Mutating a minibinder against hydroxymethylpyrimidine kinase

Our target is a bacterial hydroxymethylpyrimidine kinase.

The target sequence is MDVHPSAGKKGNRMQGRVLIIAGSDSGGGAGIQADLKTVTALGGHAATALAALTAQNTLGVQGVLPVPLDFIRLQMRMVLEDIGADALKTGMLATREVIETVADEITTSAPGVPLVVDPVMVAKGGYRLLEDAATEALIERLAPLATVLTPNVPEAEVLVGHAPARPRGPRRRRPRLTRPGAPRRC

The starting binder is GYTVEATSASGSRTFILRGPVSRRSLLLLLALVSAIQKDDEEKIEELIRQIRELDPDLEIELRRRR

The predicted pose of the binder on its target:
Amino acid sequence: MDVHPSAGKKGNRMQGRVLIIAGSDSGGGAGIQADLKTVTALGGHAATALAALTAQNTLGVQGVLPVPLDFIRLQMRMVLEDIGADALKTGMLATREVIETVADEITTSAPGVPLVVDPVMVAKGGYRLLEDAATEALIERLAPLATVLTPNVPEAEVLVGHAPARPRGPRRRRPRLTRPGAPRRC
Amino acid sequence: GYTVEATSASGSRTFILRGPVSRRSLLLLLALVSAIQKDDEEKIEELIRQIRELDPDLEIELRRRR
């Protein structure tokens, strides 16, 4: 039974508080900007933790400036320790280190809070945002925390290896001889 | 009530979602907006179905560009 201590004065058990953890889109049409507008339009309260700043418009992305890990963590704590969250949503996180930091902070500061993971690998306009190491971290650390995971087809093929259509041919990857968390260093 | 617009990545479709204010489906609605932005038809259909089980008054208007 998830009983969240509420500072609410209205008696509504779910207050529609959403913490969005994603990259900024300077063009305003995607990323944290779109999610903030969506939560607000739904009648909720949107809070944000910026993981990166993108310099982008409708034509594409010209640059990505990562936010320092400790500042991402600080943004999350400032929201979670005071305002709280009834739900979390992650978007573009870009690097292994950001994904790991965000996953760890969710586990520490928001256990049991429903989480939407949008496993963004490519920005609007085709810009590749996610490196191979980050893909591994997303699969191993963030996706297992998700209440809902929203990949497109190419992202699903990357994430789990058994996309519905198996578009990489008939090869099956059912048996993984090395499980995540196995001591691969030995 | 809410009114939310979500536009596909290609810009070819805009979905307009309307309904009473409800916290029950918030997580699924967030996921639906994401799926629309990714042009994931299968996920869009599935999420709409799930949301309507919780909020049967969800209204959807689709506008196609050009």

Every structure and outcome here is a model's prediction, and none has been tested by experiment.

We begin with L29W, in the binder's first helix. The model cannot place the starting design reliably, so Leu29 has no known partners. The variant ranks lower. It also lacks a dependable pose, which leaves the loss unexplained, and the start remains our incumbent, the best design so far.

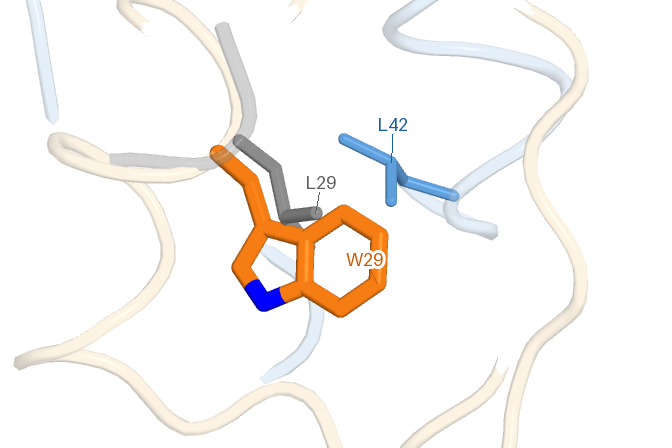
L29W near target Leu42, with the old side chain gray, the new one orange and target residues blue. Dashes in these pictures mark polar contacts in a single prediction; the discussion ignores those that don't recur across predictions.

The second trial, A6I/S8A/I51V, changes the first strand, a loop and the second helix, again with no contacts to go on. The result is a predicted loss. Placement stays uncertain, and we keep the start.

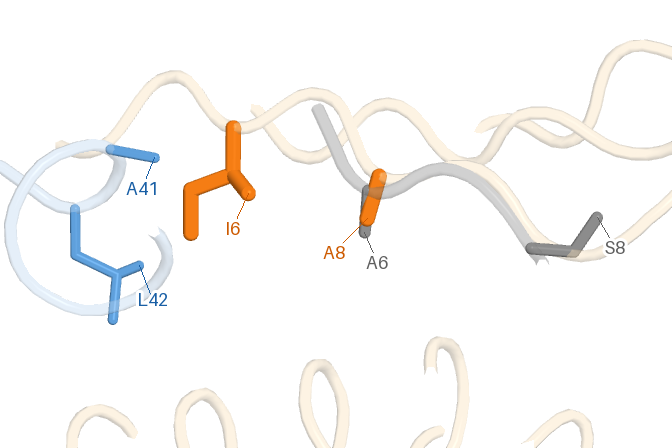
A6I/S8A near target Ala41 and Leu42, with the old binder laid onto the new pose.

R24N/L30Q/Q37R alters three residues of the first helix, whose partners are still unknown. By the model, this variant is less likely to bind. No trustworthy complex emerges to tell us why.

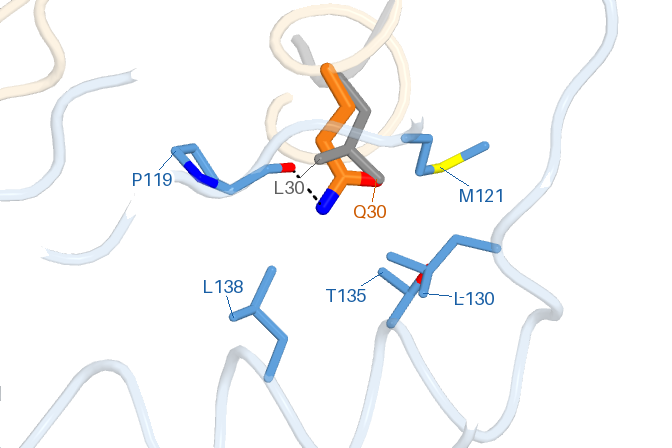
L30Q near target Pro119, Met121 and Leu130, with the old binder laid onto the new pose.

Next comes S8A/R23I/D40N, three loop mutations in the same unplaced binder. The combination is predicted to be advantageous and becomes the incumbent. Now we have a pose: binder Ile23 rests against target Asp86, binder Asn40 grazes target Pro151 and Asn152, and binder Ala8 makes no lasting contact. Removing two charges at the interface may help, but we cannot divide the credit.

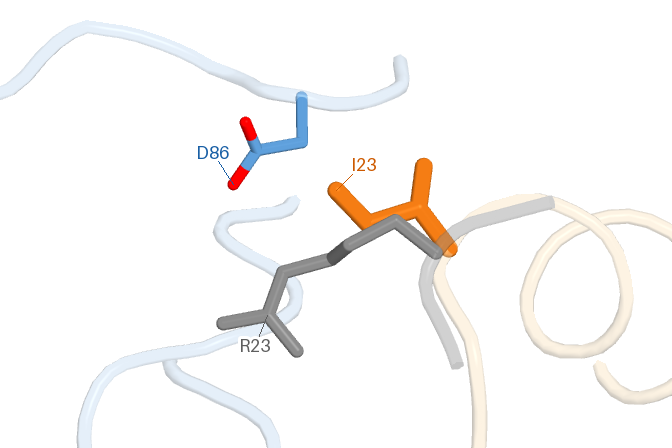
R23I beside target Asp86, with the old binder laid onto the new pose.

Consider A31N/E42T. Binder Ala31, in the first helix, lightly touches target Val116, Val148 and Thr150, while Glu42 in the second helix has no regular partner. The pair ranks far lower and is discarded. The model can no longer place the binder. A larger, polar asparagine plausibly fits badly against those valines, although E42T could contribute.

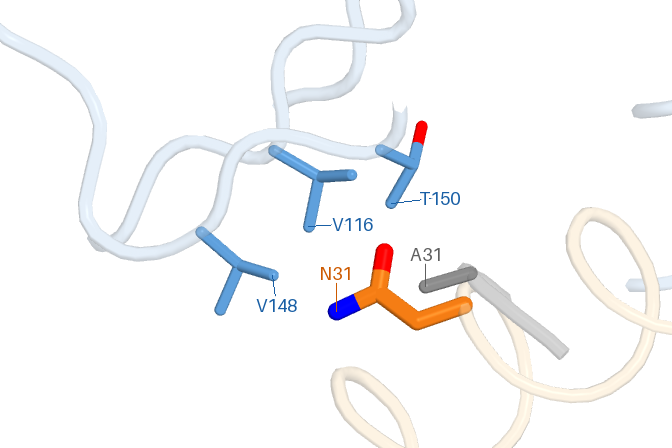
A31N with target Val116, Val148 and Thr150.

In A9E/L27A, binder Ala9 is a loop residue without steady contacts, and Leu27, on the first helix, lies against target Pro114, Val116 and Thr147. This is a predicted gain, and we carry both forward. Glu9 still has no partner, and Ala27 only brushes target Ala87, Pro114 and Val116. But the binder shifts, bringing its Val4 onto target Leu42 and its Leu26 onto target Ala87. Perhaps the smaller side chain lets the helix settle.

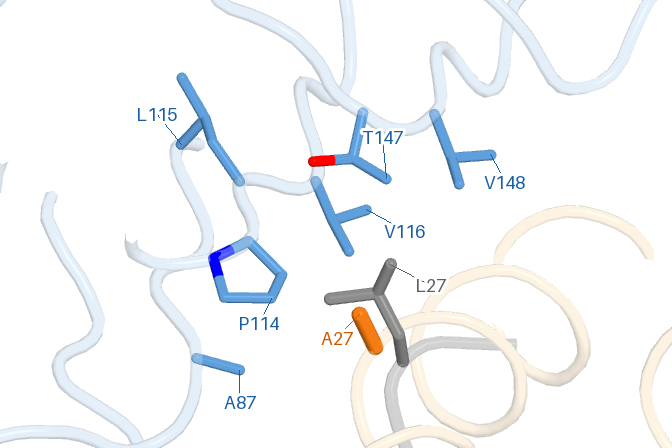
L27A with target Ala87, Pro114, Val116 and Thr147.

A6E/L30R introduces two charges. Binder Ala6 just reaches target Ala41, and binder Leu30 sits on target Val18 and Leu42. The model finds this severely damaging, so the incumbent stays. The pose becomes unreliable. Putting arginine against hydrophobic residues is a likely cost, though the glutamate may share the blame.

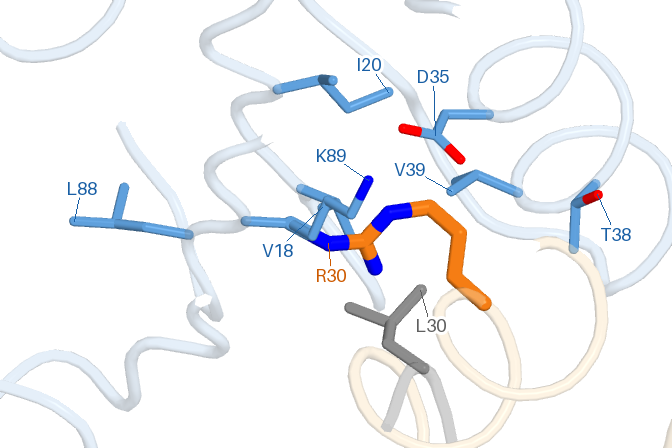
L30R with target Val18, Asp35, Thr38, Val39 and Lys89.

G1S/L30M changes that same leucine, along with the binder's terminal glycine, which skims target Gln15. The variant ranks higher and takes over as incumbent. In a shifted pose, binder Met30 lies on target Thr38 and Val39, Ser1 has no steady contact, and binder Tyr2 leaves target Gln15. Flexible, nonpolar methionine may suit this helical surface, though it is not tested alone.

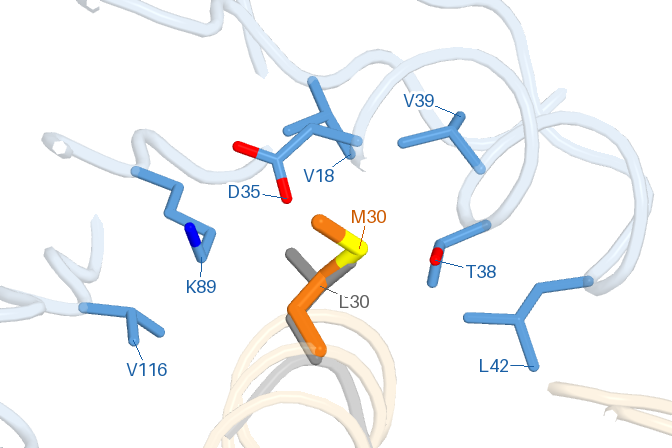
L30M with target Val18, Thr38, Val39 and Leu42.

Now take L26N/K38R, both in the first helix. Binder Leu26 covers target Gly16 and Val18. Binder Lys38 forms salt bridges with target Asp118 and Glu155 and leans on Pro151 and Asn152. We get a large predicted loss and keep neither mutation. Arg38 preserves the salt bridges but loses Pro151, while Asn26 touches target Met14 instead of the leucine's partners. Lost hydrophobic packing could explain this, as could arginine's bulkier tip.

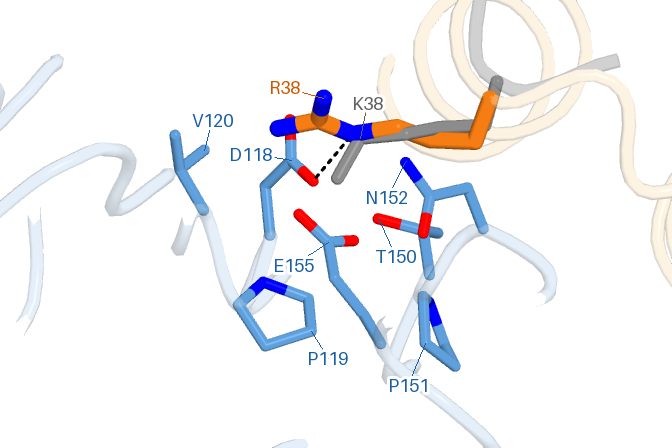
K38R with target Asp118, Pro151, Asn152 and Glu155.

Y2I stands alone, replacing a tyrosine on the binder's first strand that presses against target Leu42. By the model, the variant is more likely to bind, and it is our new incumbent. Ile2 only grazes target Ala41 and Leu42, so extra contact is not the explanation. Isoleucine's preference for strands might be.

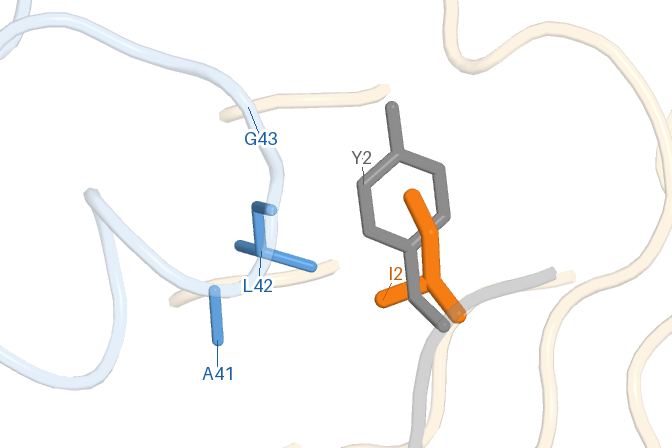
Y2I with target Ala41, Leu42 and Gly43.

In S1I/K38F/L47A, binder Ser1 has no regular partner, Lys38 pairs with target Asp118 and Glu155, and Leu47 in the second helix rests on target Val148. The trio ranks far lower and is dropped. No dependable pose survives. Phenylalanine cannot form salt bridges and alanine offers little to pack with, so two anchors may have gone at once.

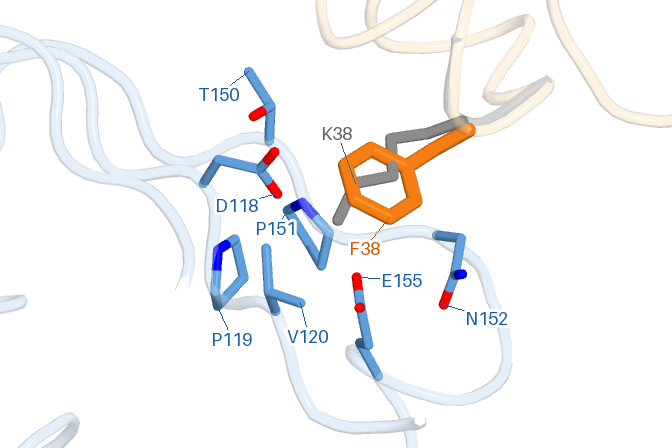
K38F near target Asp118 and Glu155, with the variant laid onto the earlier design's pose.

I2D/T7S/L26I replaces binder Ile2, lightly touching target Ala41 and Leu42, Thr7, without steady contacts, and Leu26, on target Gly16 and Val18. It is predicted to be damaging, and the incumbent holds. The binder shifts, with its Asp2 brushing target Arg13 and its Ile26 trading target Val18 for Leu42. Ser7 gains no partner. Aspartate may suit the strand and its nonpolar neighbors poorly, but the cause is not isolated.

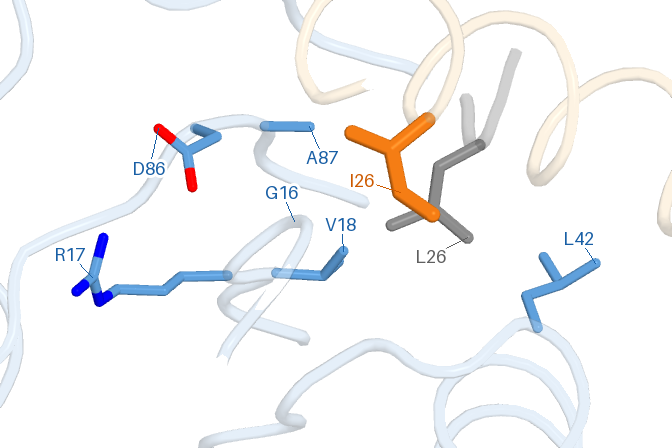
L26I with target Gly16, Val18 and Leu42.

L26I/A27L changes adjacent helix residues: binder Leu26, on target Gly16 and Val18, and Ala27, just reaching target Ala87, Pro114 and Val116. This pair ranks lower and is set aside. Ile26 retains only Gly16, while Leu27 spreads over target Pro114, Leu115, Val116 and Thr147. That added packing apparently fails to pay for the changes.

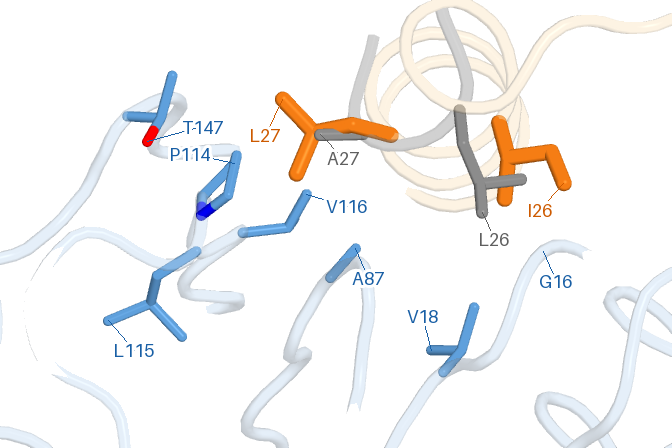
L26I/A27L with target Gly16, Val18, Pro114, Val116 and Thr147.

A6I/L26I/K43L replaces the same Leu26, plus binder Ala6, now without a steady partner, and Lys43, which grazes target Leu149 from the second helix. These mutations are predicted to be tolerated, ranking about level, so the incumbent stays. Binder Ile26 meets target Gly16 and Leu42, Leu43 lies on target Val148 and Thr150, and Ile6 finds nothing lasting. Binder Ala27 moves onto target Pro114, but binder Leu29 loses target Leu42. Gains and losses may cancel.

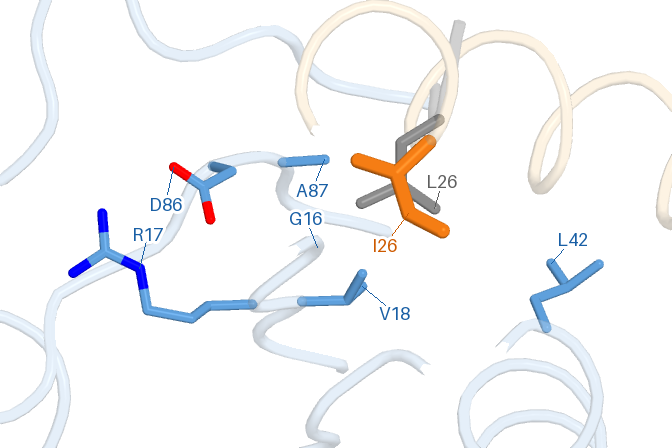
L26I with target Gly16, Arg17, Val18 and Leu42.

S12P/A27L alters binder Ser12, a second-strand residue with no regular contact, and Ala27, lightly set against target Ala87, Pro114 and Val116. The model gives a loss, and we keep the incumbent. Pro12 has no partner either, and Leu27 again covers target Pro114, Leu115, Val116 and Thr147. Proline may disturb the strand, or the leucine may be responsible.

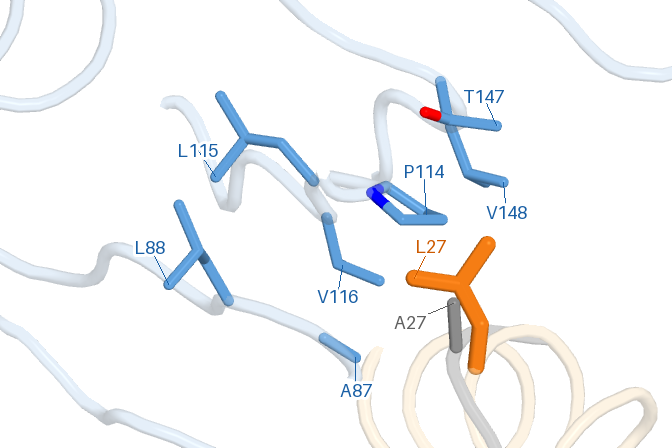
A27L with target Pro114, Leu115, Val116 and Thr147.

A27L by itself removes just that alanine, with its light touch on target Ala87, Pro114 and Val116. The variant is less likely to bind, by the model, and is not kept. Leu27 packs against target Pro114, Val116 and Thr147, so more contact again comes with a lower rank. This isolates a preference for alanine, perhaps because leucine props the helix away from its best seat.

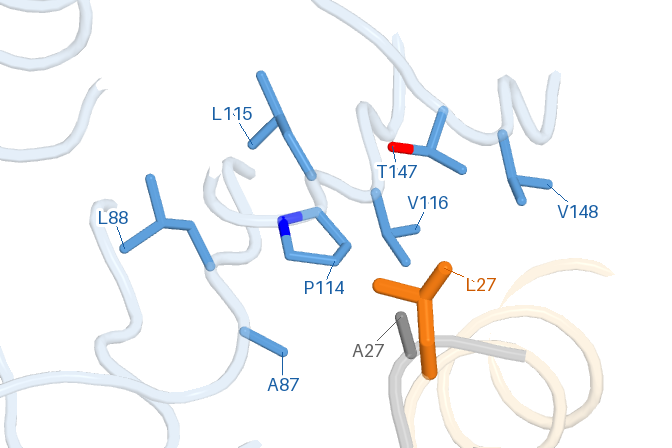
A27L alone, with target Ala87, Pro114, Val116 and Thr147.

L17F enlarges a residue on the binder's second strand that only skims target Leu42. It ranks lower, leaving the incumbent in place. Phe17 packs more fully on Leu42, so the contacts do not explain the loss.

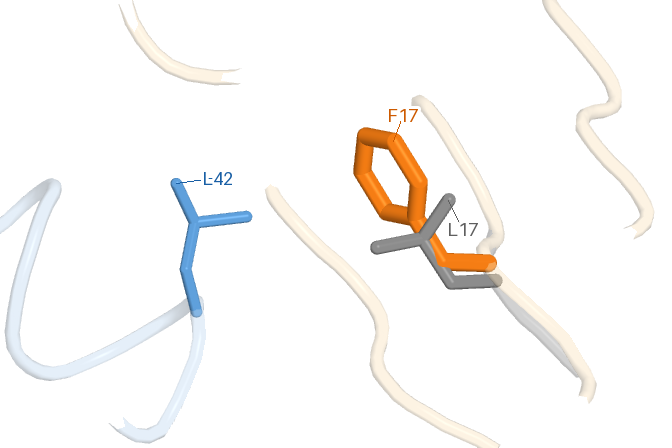
L17F beside target Leu42.

The best design overall is therefore G1S/Y2I/S8A/A9E/R23I/L27A/L30M/D40N. It ranks far above the start, and the model is confident of its interface.

Its sequence is SITVEATAESGSRTFILRGPVSIRSLALLMALVSAIQKDNEEKIEELIRQIRELDPDLEIELRRRR

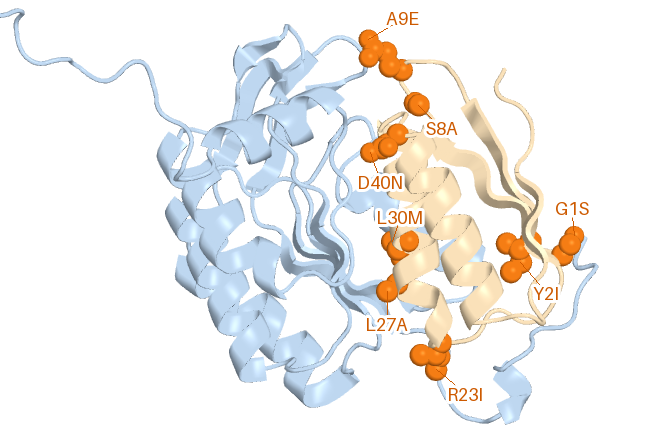
The final complex, with the target pale blue, the binder pale orange and side chains that differ from the start as orange spheres.

So what does this target want? The predictions favor a helix with a largely nonpolar face. Binder Leu26 covers target Gly16 and Val18, Leu29 meets target Leu42, Met30 lies on target Thr38 and Val39, and Val33 also meets Thr38. Small residues complete that face, with binder Ala27 near target Pro114 and Ala31 against target Val116 and Val148. On either side, binder Ile23 rests on target Asp86 and binder Leu47 on target Val148.

The modelled polar anchors are binder Ser34, hydrogen bonded to target Thr150, binder Asn40, bonded to the backbone of target Pro151, and binder Lys38, whose positive charge pairs with target Asp118 and Glu155.

The predictions argue against polar or charged replacements at binder positions 26, 30 and 31, and against giving up Lys38, though all that evidence comes from combined mutations. Single mutations give the clearest lesson: the model prefers isoleucine to tyrosine at position 2, leucine to phenylalanine at 17, and alanine to leucine at 27. At each, it favors the smaller side chain, even though the larger one makes more contact.